Student: A tyrosine stands out at this site, on a strand of the target, a carboxypeptidase regulatory-like domain-containing protein from Posidoniimonas corsicana. Here are the sequences.

Target, possibly one domain of the protein: MTLALLAACGCDDGAVRAAGTVLLEGAPAAGGRLTLTPVSGGERAFGMIDSAGRFDLRARDSSGVAPGSYRVSFRGKLDDRLRARLQQRSINIPNAGELTMVYESPQQATFDVPPEGGEDLQISISKSEGWQVFVSE

Starting minibinder: SSSLFVVRIEIPTKSLSYEDVRDLIKEKLPDYPVEQIKKDGEGGDVEVNKDGSVSLIFLPGKDAEEKLETYLEIIKVLLENN

The two are predicted to dock like this:
Amino acid sequence: MTLALLAACGCDDGAVRAAGTVLLEGAPAAGGRLTLTPVSGGERAFGMIDSAGRFDLRARDSSGVAPGSYRVSFRGKLDDRLRARLQQRSINIPNAGELTMVYESPQQATFDVPPEGGEDLQISISKSEGWQVFVSE
Amino acid sequence: SSSLFVVRIEIPTKSLSYEDVRDLIKEKLPDYPVEQIKKDGEGGDVEVNKDGSVSLIFLPGKDAEEKLETYLEIIKVLLENN
């Protein structure tokens, strides 16, 4: 079965809405930024992640993104356990709150934006599954 | 098939050169192997980026557990002296 190419918004030059949730270790990632790089070349997509783990991707010249396969880079806050251990080691670490963690998929691991787009897409980063990126419906 | 993320901790130091980072770590953490401090993209545990920030690089799991204590000390040294 082929989904219709006539998605409601973002269809003028094939751009579609790509929104969803980032899960980190099974829980919504609170904050952060996604950068998605097309495997086949083309324009990158970006999305800020809100406090509930929601993202809504955009390419620079569009209100949506092109369907296709992307490599994922997720930049988030330092893990709470690591932050707590830093606090235990020093009272006076300036700018420790600006530390970030970056998770970058290898070139072969892709996140696929479907031809019809979606609002409930999922990017899941999990240690128990080898830190994989998944698309779910 | 599964894919494994490479993880890095980004330390937002300002304007430190590779030599600045190497020399500071050598002074404050003299047992740390300086050959693991590399410029961006050269394949080290500690990479000094062109913008002066520093990345601490690991794979999750055993690699991270083995490096964690040392990485916490590097973070402390760099943030206290930048």
């Amino acid at each position: 079965m082929t989904l219709a190419l006539l998605a409601a918004c973002g269809c003028d030059d094939g751009a579609v809405r790509a929104a969803g949730t980032v899960l980190l270790e099974g829980a919504p990632a609170a904050g952060g930024r996604l950068t998605l790089t097309p495997v086949s070349g083309g324009e990158r997509a970006f999305g800020m992640i809100d406090s509930a783990g929601r993202f809504d991707l955009r390419a620079r010249d569009s209100s949506g993104v092109a369907p296709g396969s992307y490599r994922v880079s997720f930049r988030g806050k330092l893990d709470d356990r690591l932050r707590a251990r830093l606090q235990q080691r020093s009272i006076n670490i300036p700018n420790a709150g600006e530390l970030t963690m970056v998770y970058e998929s290898p070139q072969q691991a892709t996140f696929d934006v479907p031809p019809e787009g979606g609002e409930d897409l999922q990017i899941s980063i999990s240690k128990s599954e080898g830190w994989q990126v998944f698309v779910s419906e | 098939s599964s894919s494994l993320f490479v993880v890095r901790i980004e330390i937002p130091t300002k304007s430190l050169s590779y030599e600045d980072v190497r020399d500071l770590i050598k002074e404050k953490l003299p047992d740390y192997p300086v050959e693991q401090i590399k410029k961006d993209g050269e394949g080290g545990d500690v990479e000094v980026n062109k913008d002066g920030s520093v990345s601490l690089i690991f794979l999750p799991g055993k690699d991270a557990e083995e490096k964690l204590e040392t990485y916490l000390e590097i973070i402390k040294v760099l943030l206290e002296n930048n």

How do they meet?

Tutor: The binder's first strand pairs with the target strand bearing that tyrosine, Tyr103, while its second helix lies against the target's Leu82, Arg85, Leu86 and Arg89. All structures and outcomes here are computed, not measured, with a model judging each mutant's interface against the best design so far.

Student: What happens with leucine in place of the binder's Pro60 and aspartate in place of Glu73?

Tutor: Predicted affinity increases greatly, and both changes carry forward. Pro60 has no steady contact, whereas leucine reaches from that loop to the target's Tyr103 and Lys127. Asp73 keeps the glutamate's salt bridge to target Arg89. The new nonpolar packing is a plausible cause, though the changes come together.

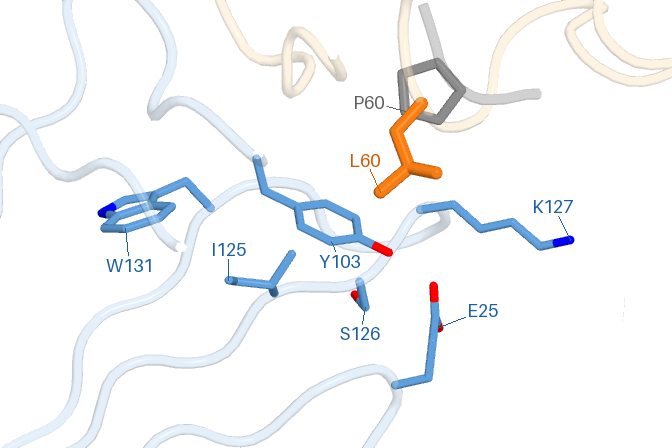
Leucine replaces Pro60 near Tyr103 and Lys127, with the old side chain gray, the new one orange and target residues blue. In every panel, a dashed line is a polar contact in that particular model; the text goes by what most predictions agree on, which may be fewer bonds.

Student: And leucine in place of Phe5?

Tutor: That is a much poorer predicted binder. Leucine still touches the target's Tyr103, Ile125 and Trp131, but loses the phenylalanine's contacts with Glu104 and Gly130. A smaller side chain probably fills this partly aromatic patch less well.

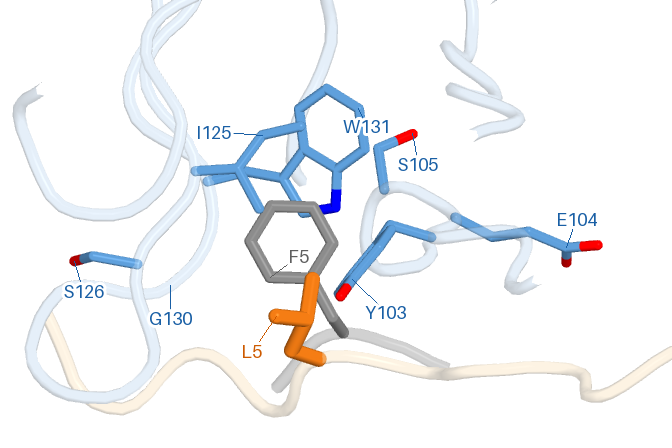
Leucine replaces Phe5 beside Tyr103, Ile125 and Trp131.

Student: How about glutamine in place of Phe5, methionine in place of Arg8 and lysine in place of Leu60?

Tutor: The modelled interface deteriorates sharply. The binder shifts, and Gln5 touches the target's Glu104 and Pro106 instead of packing on Tyr103, Ile125 and Trp131. Lys60 loses the leucine's contacts, while Met8 keeps the backbone hydrogen bond to target Val102. Making nonpolar contact residues polar likely costs more than the methionine can offset.

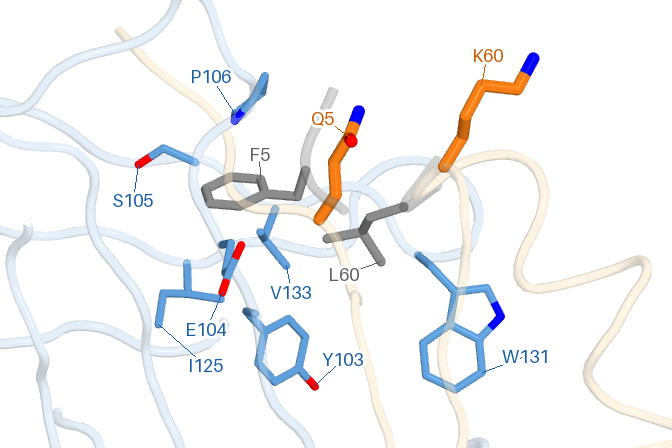
Glutamine replaces Phe5 and lysine replaces Leu60, with Tyr103, Ile125 and Trp131 drawn.

Student: What does tyrosine in place of Glu69 do?

Tutor: It ranks far worse. From the binder's helix, glutamate forms salt bridges with the target's Arg85 and Arg89, whereas tyrosine only rests against Arg89. These arginines appear to favor a negative partner.

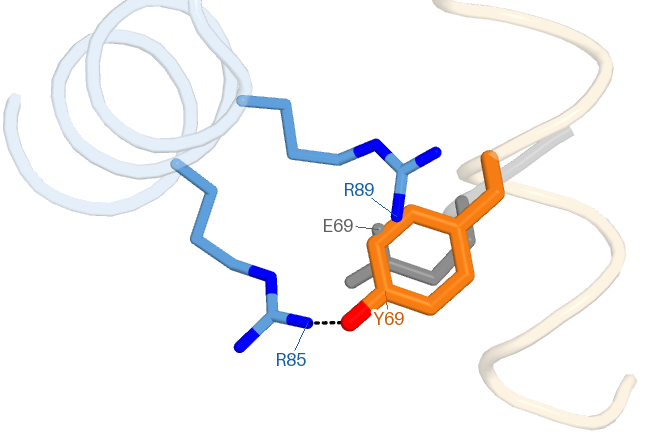
Tyrosine replaces Glu69 opposite Arg85 and Arg89.

Student: Suppose we have histidine in place of Val6, glutamine in place of Leu72 and tryptophan in place of Ile75.

Tutor: That mutant is expected to be a far weaker binder, and the model cannot place it reliably. In the best design so far, Val6 pairs with the target's Glu104, Leu72 nestles against its Arg85, Leu86 and Arg89, and Ile75 meets its Leu86 and Leu99. Polarity or bulk might disrupt this helix face, but no single change can be blamed.

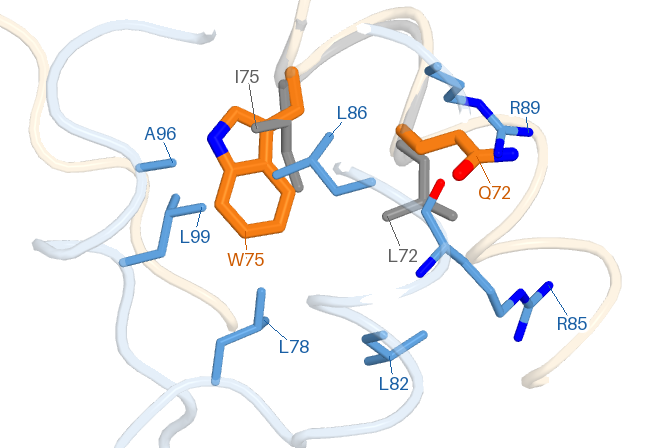
Glutamine replaces Leu72 and tryptophan replaces Ile75 near Leu86 and Leu99, overlaid on the earlier pose.

Student: And lysine in place of Phe58, with glutamine in place of Glu80?

Tutor: Predicted affinity decreases steeply. Phe58, on the binder's fourth strand, only grazes target Met101, and Glu80, on the helix, hydrogen-bonds to target Ser90. Neither replacement keeps a steady contact. These losses seem small for the outcome, so lysine may also disturb the binder's own packing.

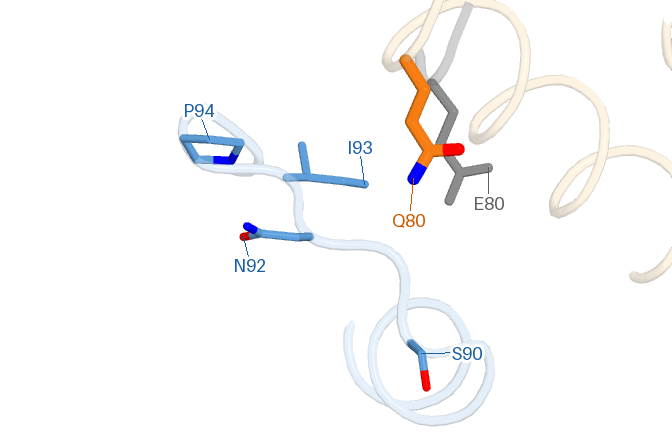
Glutamine replaces Glu80 near Ser90 and Ile93.

Student: What about methionine in place of Leu4, glutamine in place of Glu10 and threonine in place of Gly61?

Tutor: The mutant ranks worse. Loop positions 4 and 61 only brush the target either way, and Gln10 keeps the backbone bond to target Thr100 while adding contact with Val102. Elsewhere, the binder's Ile75 loses target Leu99, but the contacts offer no clear explanation.

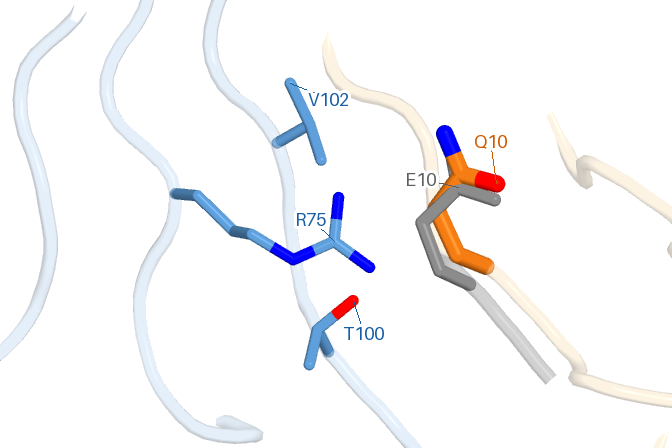
Glutamine replaces Glu10 near Arg75, Thr100 and Val102.

Student: How do arginine in place of Ser2, isoleucine in place of Leu72 and glutamate in place of Asp73 fare?

Tutor: They give a far poorer predicted binder. Arg2 trades light contacts around the target's Gln107 for a hydrogen bond to its Ser128 backbone. Ile72 keeps the leucine's partners and adds target Leu82, and Glu73 still pairs with Arg89. However, the binder's Lys76 loses target Arg89 and Ile93, so the helix may sit less well.

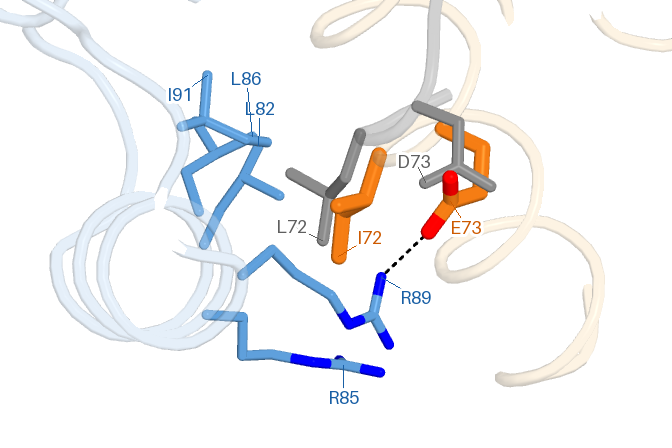
Isoleucine replaces Leu72 and glutamate replaces Asp73 beside Leu86 and Arg89.

Student: What happens with tryptophan in place of Phe5?

Tutor: The modelled interface improves, and this becomes the best design so far. Tryptophan keeps the target's Tyr103, Glu104 and Ile125, and trades Gly130 and Trp131 for Val72, Ser105 and Pro106. Taken with the leucine and glutamine mutants, this suggests the patch suits a broad aromatic ring.

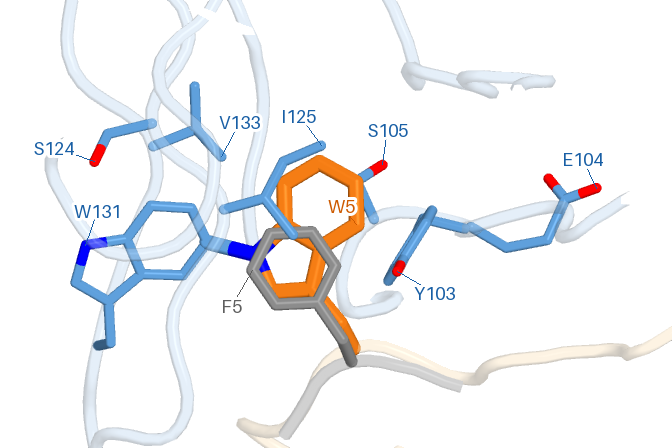
Tryptophan replaces Phe5 among Tyr103, Ser105 and Ile125.

Student: And glutamate in place of Ile9?

Tutor: Predicted affinity decreases drastically, and no dependable pose emerges. Ile9 sits on the pairing strand against the target's Met101. Burying a charge in that nonpolar spot is probably costly.

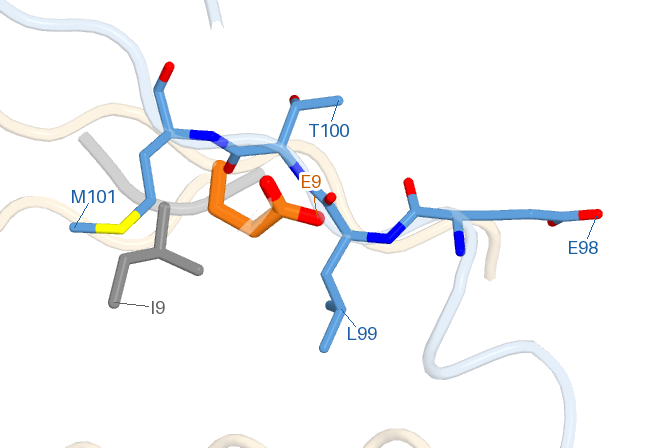
Glutamate replaces Ile9 near Leu99 and Met101, overlaid on the earlier pose.

Student: What about alanine in place of Leu4?

Tutor: It ranks about the same, so leucine stays. Leu4 leans on the target's Glu129, while alanine merely skims Pro106 and Ser128. This loop side chain seems to contribute little.

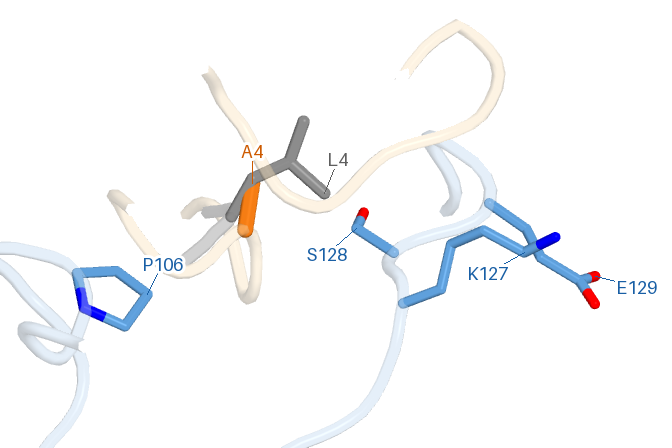
Alanine replaces Leu4 near Pro106, Ser128 and Glu129.

Student: Suppose we have glutamine in place of Leu4, serine in place of Glu10 and arginine in place of Ile11.

Tutor: A much weaker binder is expected. The strand pairing slips by two residues, so Ser10 bonds to the target's Glu98 instead of Thr100, and the salt bridge to its Arg75 disappears. Arg11 meets target Glu98 where isoleucine packs on Leu99, Gln4 leaves Glu129, and the binder's Trp5 loses several partners. Ile11 may help hold the strands in register, though it is not changed alone.

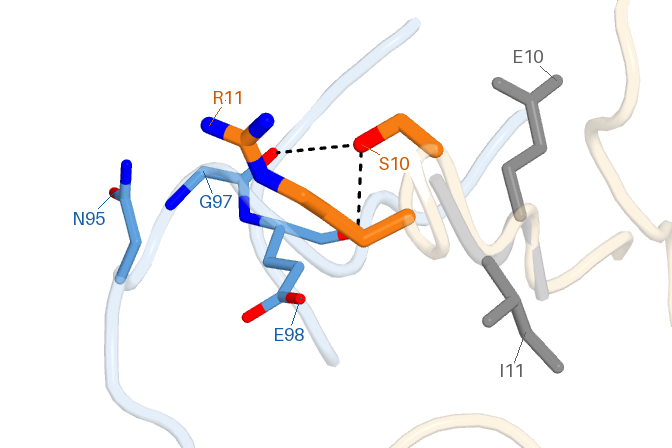
Serine replaces Glu10 and arginine replaces Ile11 near Glu98, with the old binder overlaid on the new pose.

Student: How about alanine in place of Val7 and glutamine in place of Glu69?

Tutor: This is a poorer predicted binder. Ala7 still touches the target's Tyr103, with less side chain to offer. Gln69 hydrogen-bonds to target Arg89 but cannot form the glutamate's salt bridges. That fits the tyrosine result at position 69, although the alanine may contribute too.

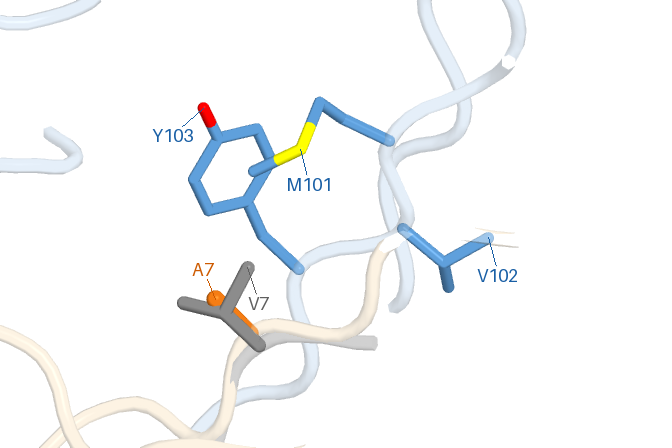
Alanine replaces Val7 beside Met101 and Tyr103.

Student: And phenylalanine in place of Leu4, with lysine in place of both Glu10 and Leu60?

Tutor: The modelled interface deteriorates badly. Lys10 puts a positive charge beside the target's Arg75, where glutamate forms a salt bridge. Lys60 gives up the leucine's packing on target Tyr103, Ser126 and Lys127, and Phe4 loses Glu129. Repulsion and lost packing could both matter.

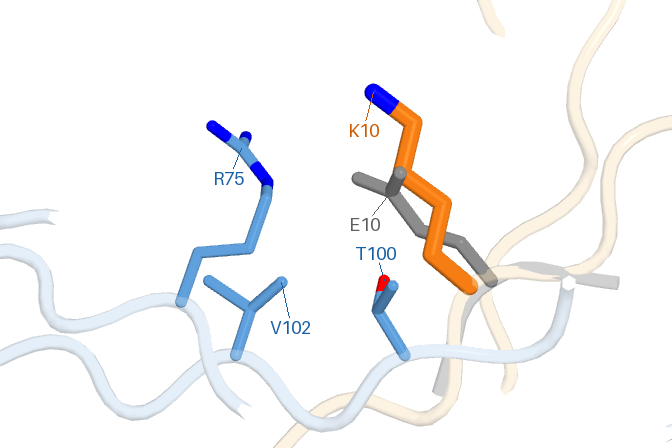
Lysine replaces Glu10 near Arg75 and Thr100.

Student: What do serine in place of Val6 and isoleucine in place of Val7 do?

Tutor: Predicted affinity decreases. Ser6 keeps the backbone bond to the target's Glu104, and Ile7 still packs on Tyr103, so these contacts explain little. Serine favors strands less than valine does, which might loosen the pairing.

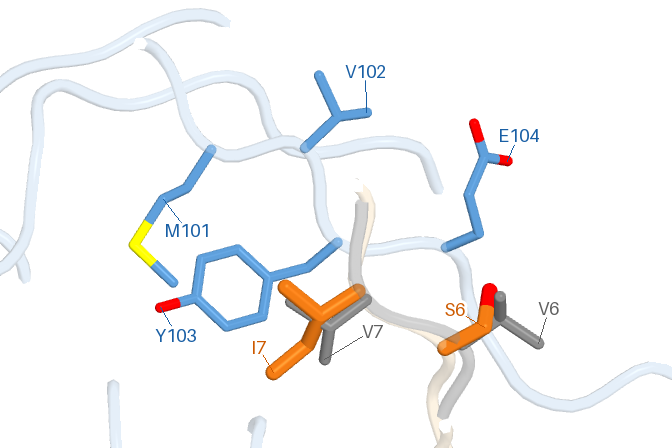
Serine replaces Val6 and isoleucine replaces Val7 along Val102, Tyr103 and Glu104.

Student: What about lysine in place of Ser2, asparagine in place of Ser3 and isoleucine in place of Leu68?

Tutor: That is a better predicted binder, and all three carry forward. Where Ser2 only brushes the target, Lys2 forms backbone hydrogen bonds with its Gln107 and Gln108 and packs on Gln108. Asn3 stays peripheral, and Ile68 keeps the helix's contact with target Leu82. Anchoring the binder's tip may outweigh losing the salt bridge between Glu10 and target Arg75, but no change is isolated.

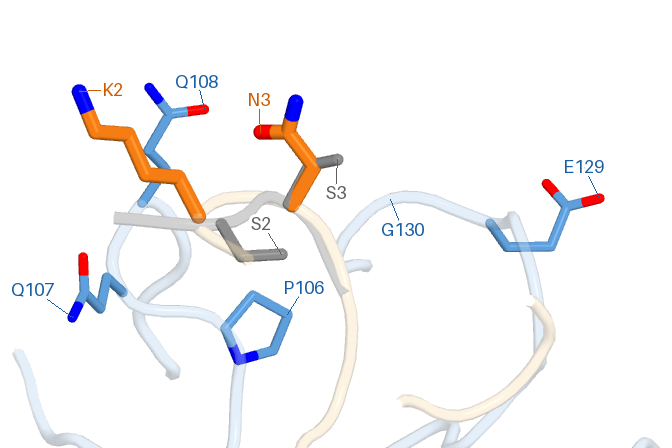
Lysine replaces Ser2 and asparagine replaces Ser3 near Pro106, Gln107 and Gln108.

Student: And isoleucine in place of Val6, asparagine in place of Ile37 and aspartate in place of Asn82?

Tutor: The mutant ranks worse. Ile6 keeps the backbone bond to the target's Glu104, and binder positions 37 and 82 have no steady contact either way. The binder's Ile68 and Lys76 lose target Leu82 and Ile93, respectively, so the effect may be indirect.

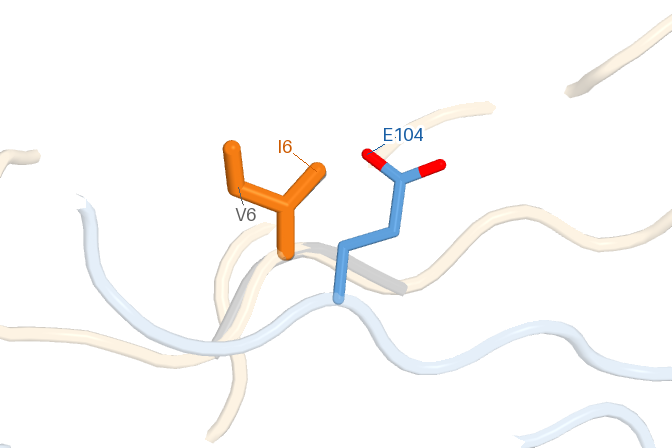
Isoleucine replaces Val6 opposite Glu104.

Student: How do arginine in place of Val7 and lysine in place of Glu10 fare?

Tutor: They are expected to make a far weaker binder. Arg7 still touches the target's Tyr103, adding Met101 and a salt bridge to Asp79, and Lys10 keeps the backbone bond to Thr100. Yet the binder's Lys2 loses its hold on target Gln107 and Gln108. Arginine may crowd the valine's spot, and lysine may again be unwelcome near target Arg75.

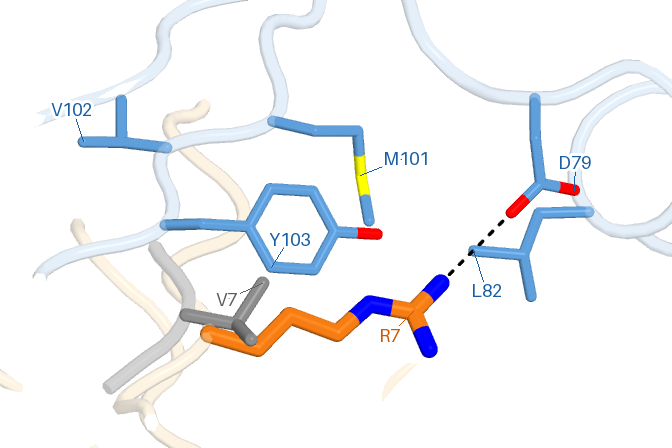
Arginine replaces Val7 near Asp79, Met101 and Tyr103.

Student: Which design comes out best overall?

Tutor: The one with Lys2, Asn3, Trp5, Leu60, Ile68 and Asp73. It ranks far better than the start, and its predicted interface is confident.

Its sequence is: SKNLWVVRIEIPTKSLSYEDVRDLIKEKLPDYPVEQIKKDGEGGDVEVNKDGSVSLIFLLGKDAEEKIETYLDIIKVLLENN

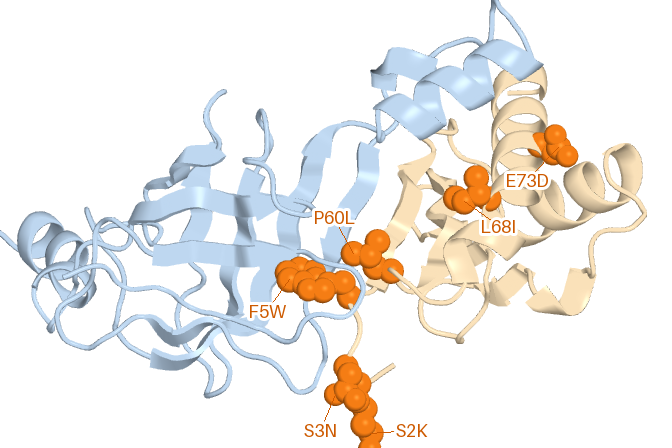
The final complex shows the target in pale blue, the binder in pale orange and side chains that differ from the start as orange spheres.

Student: So what does this target want from a binder?

Tutor: The predictions favor a strand whose positions 6, 8 and 10 pair by backbone with the target's Glu104, Val102 and Thr100, with nonpolar side chains at 7, 9 and 11. They favor a large aromatic at 5, ideally tryptophan, against the target's Tyr103 and Ile125. With less certainty, they favor leucine at 60 and backbone bonds from position 2 to the target's Gln107 and Gln108.

On the helix, the favored design has acidic residues at 69 and 73 facing the target's arginines, and aliphatic ones at 68, 72, 75 and 79 covering its leucines and Ile93. The predictions argue against shrinking position 5, putting a charge at 9 or removing the one at 69. From combined changes only, they also discourage arginine at 7 or 11 and lysine at 10 or 60.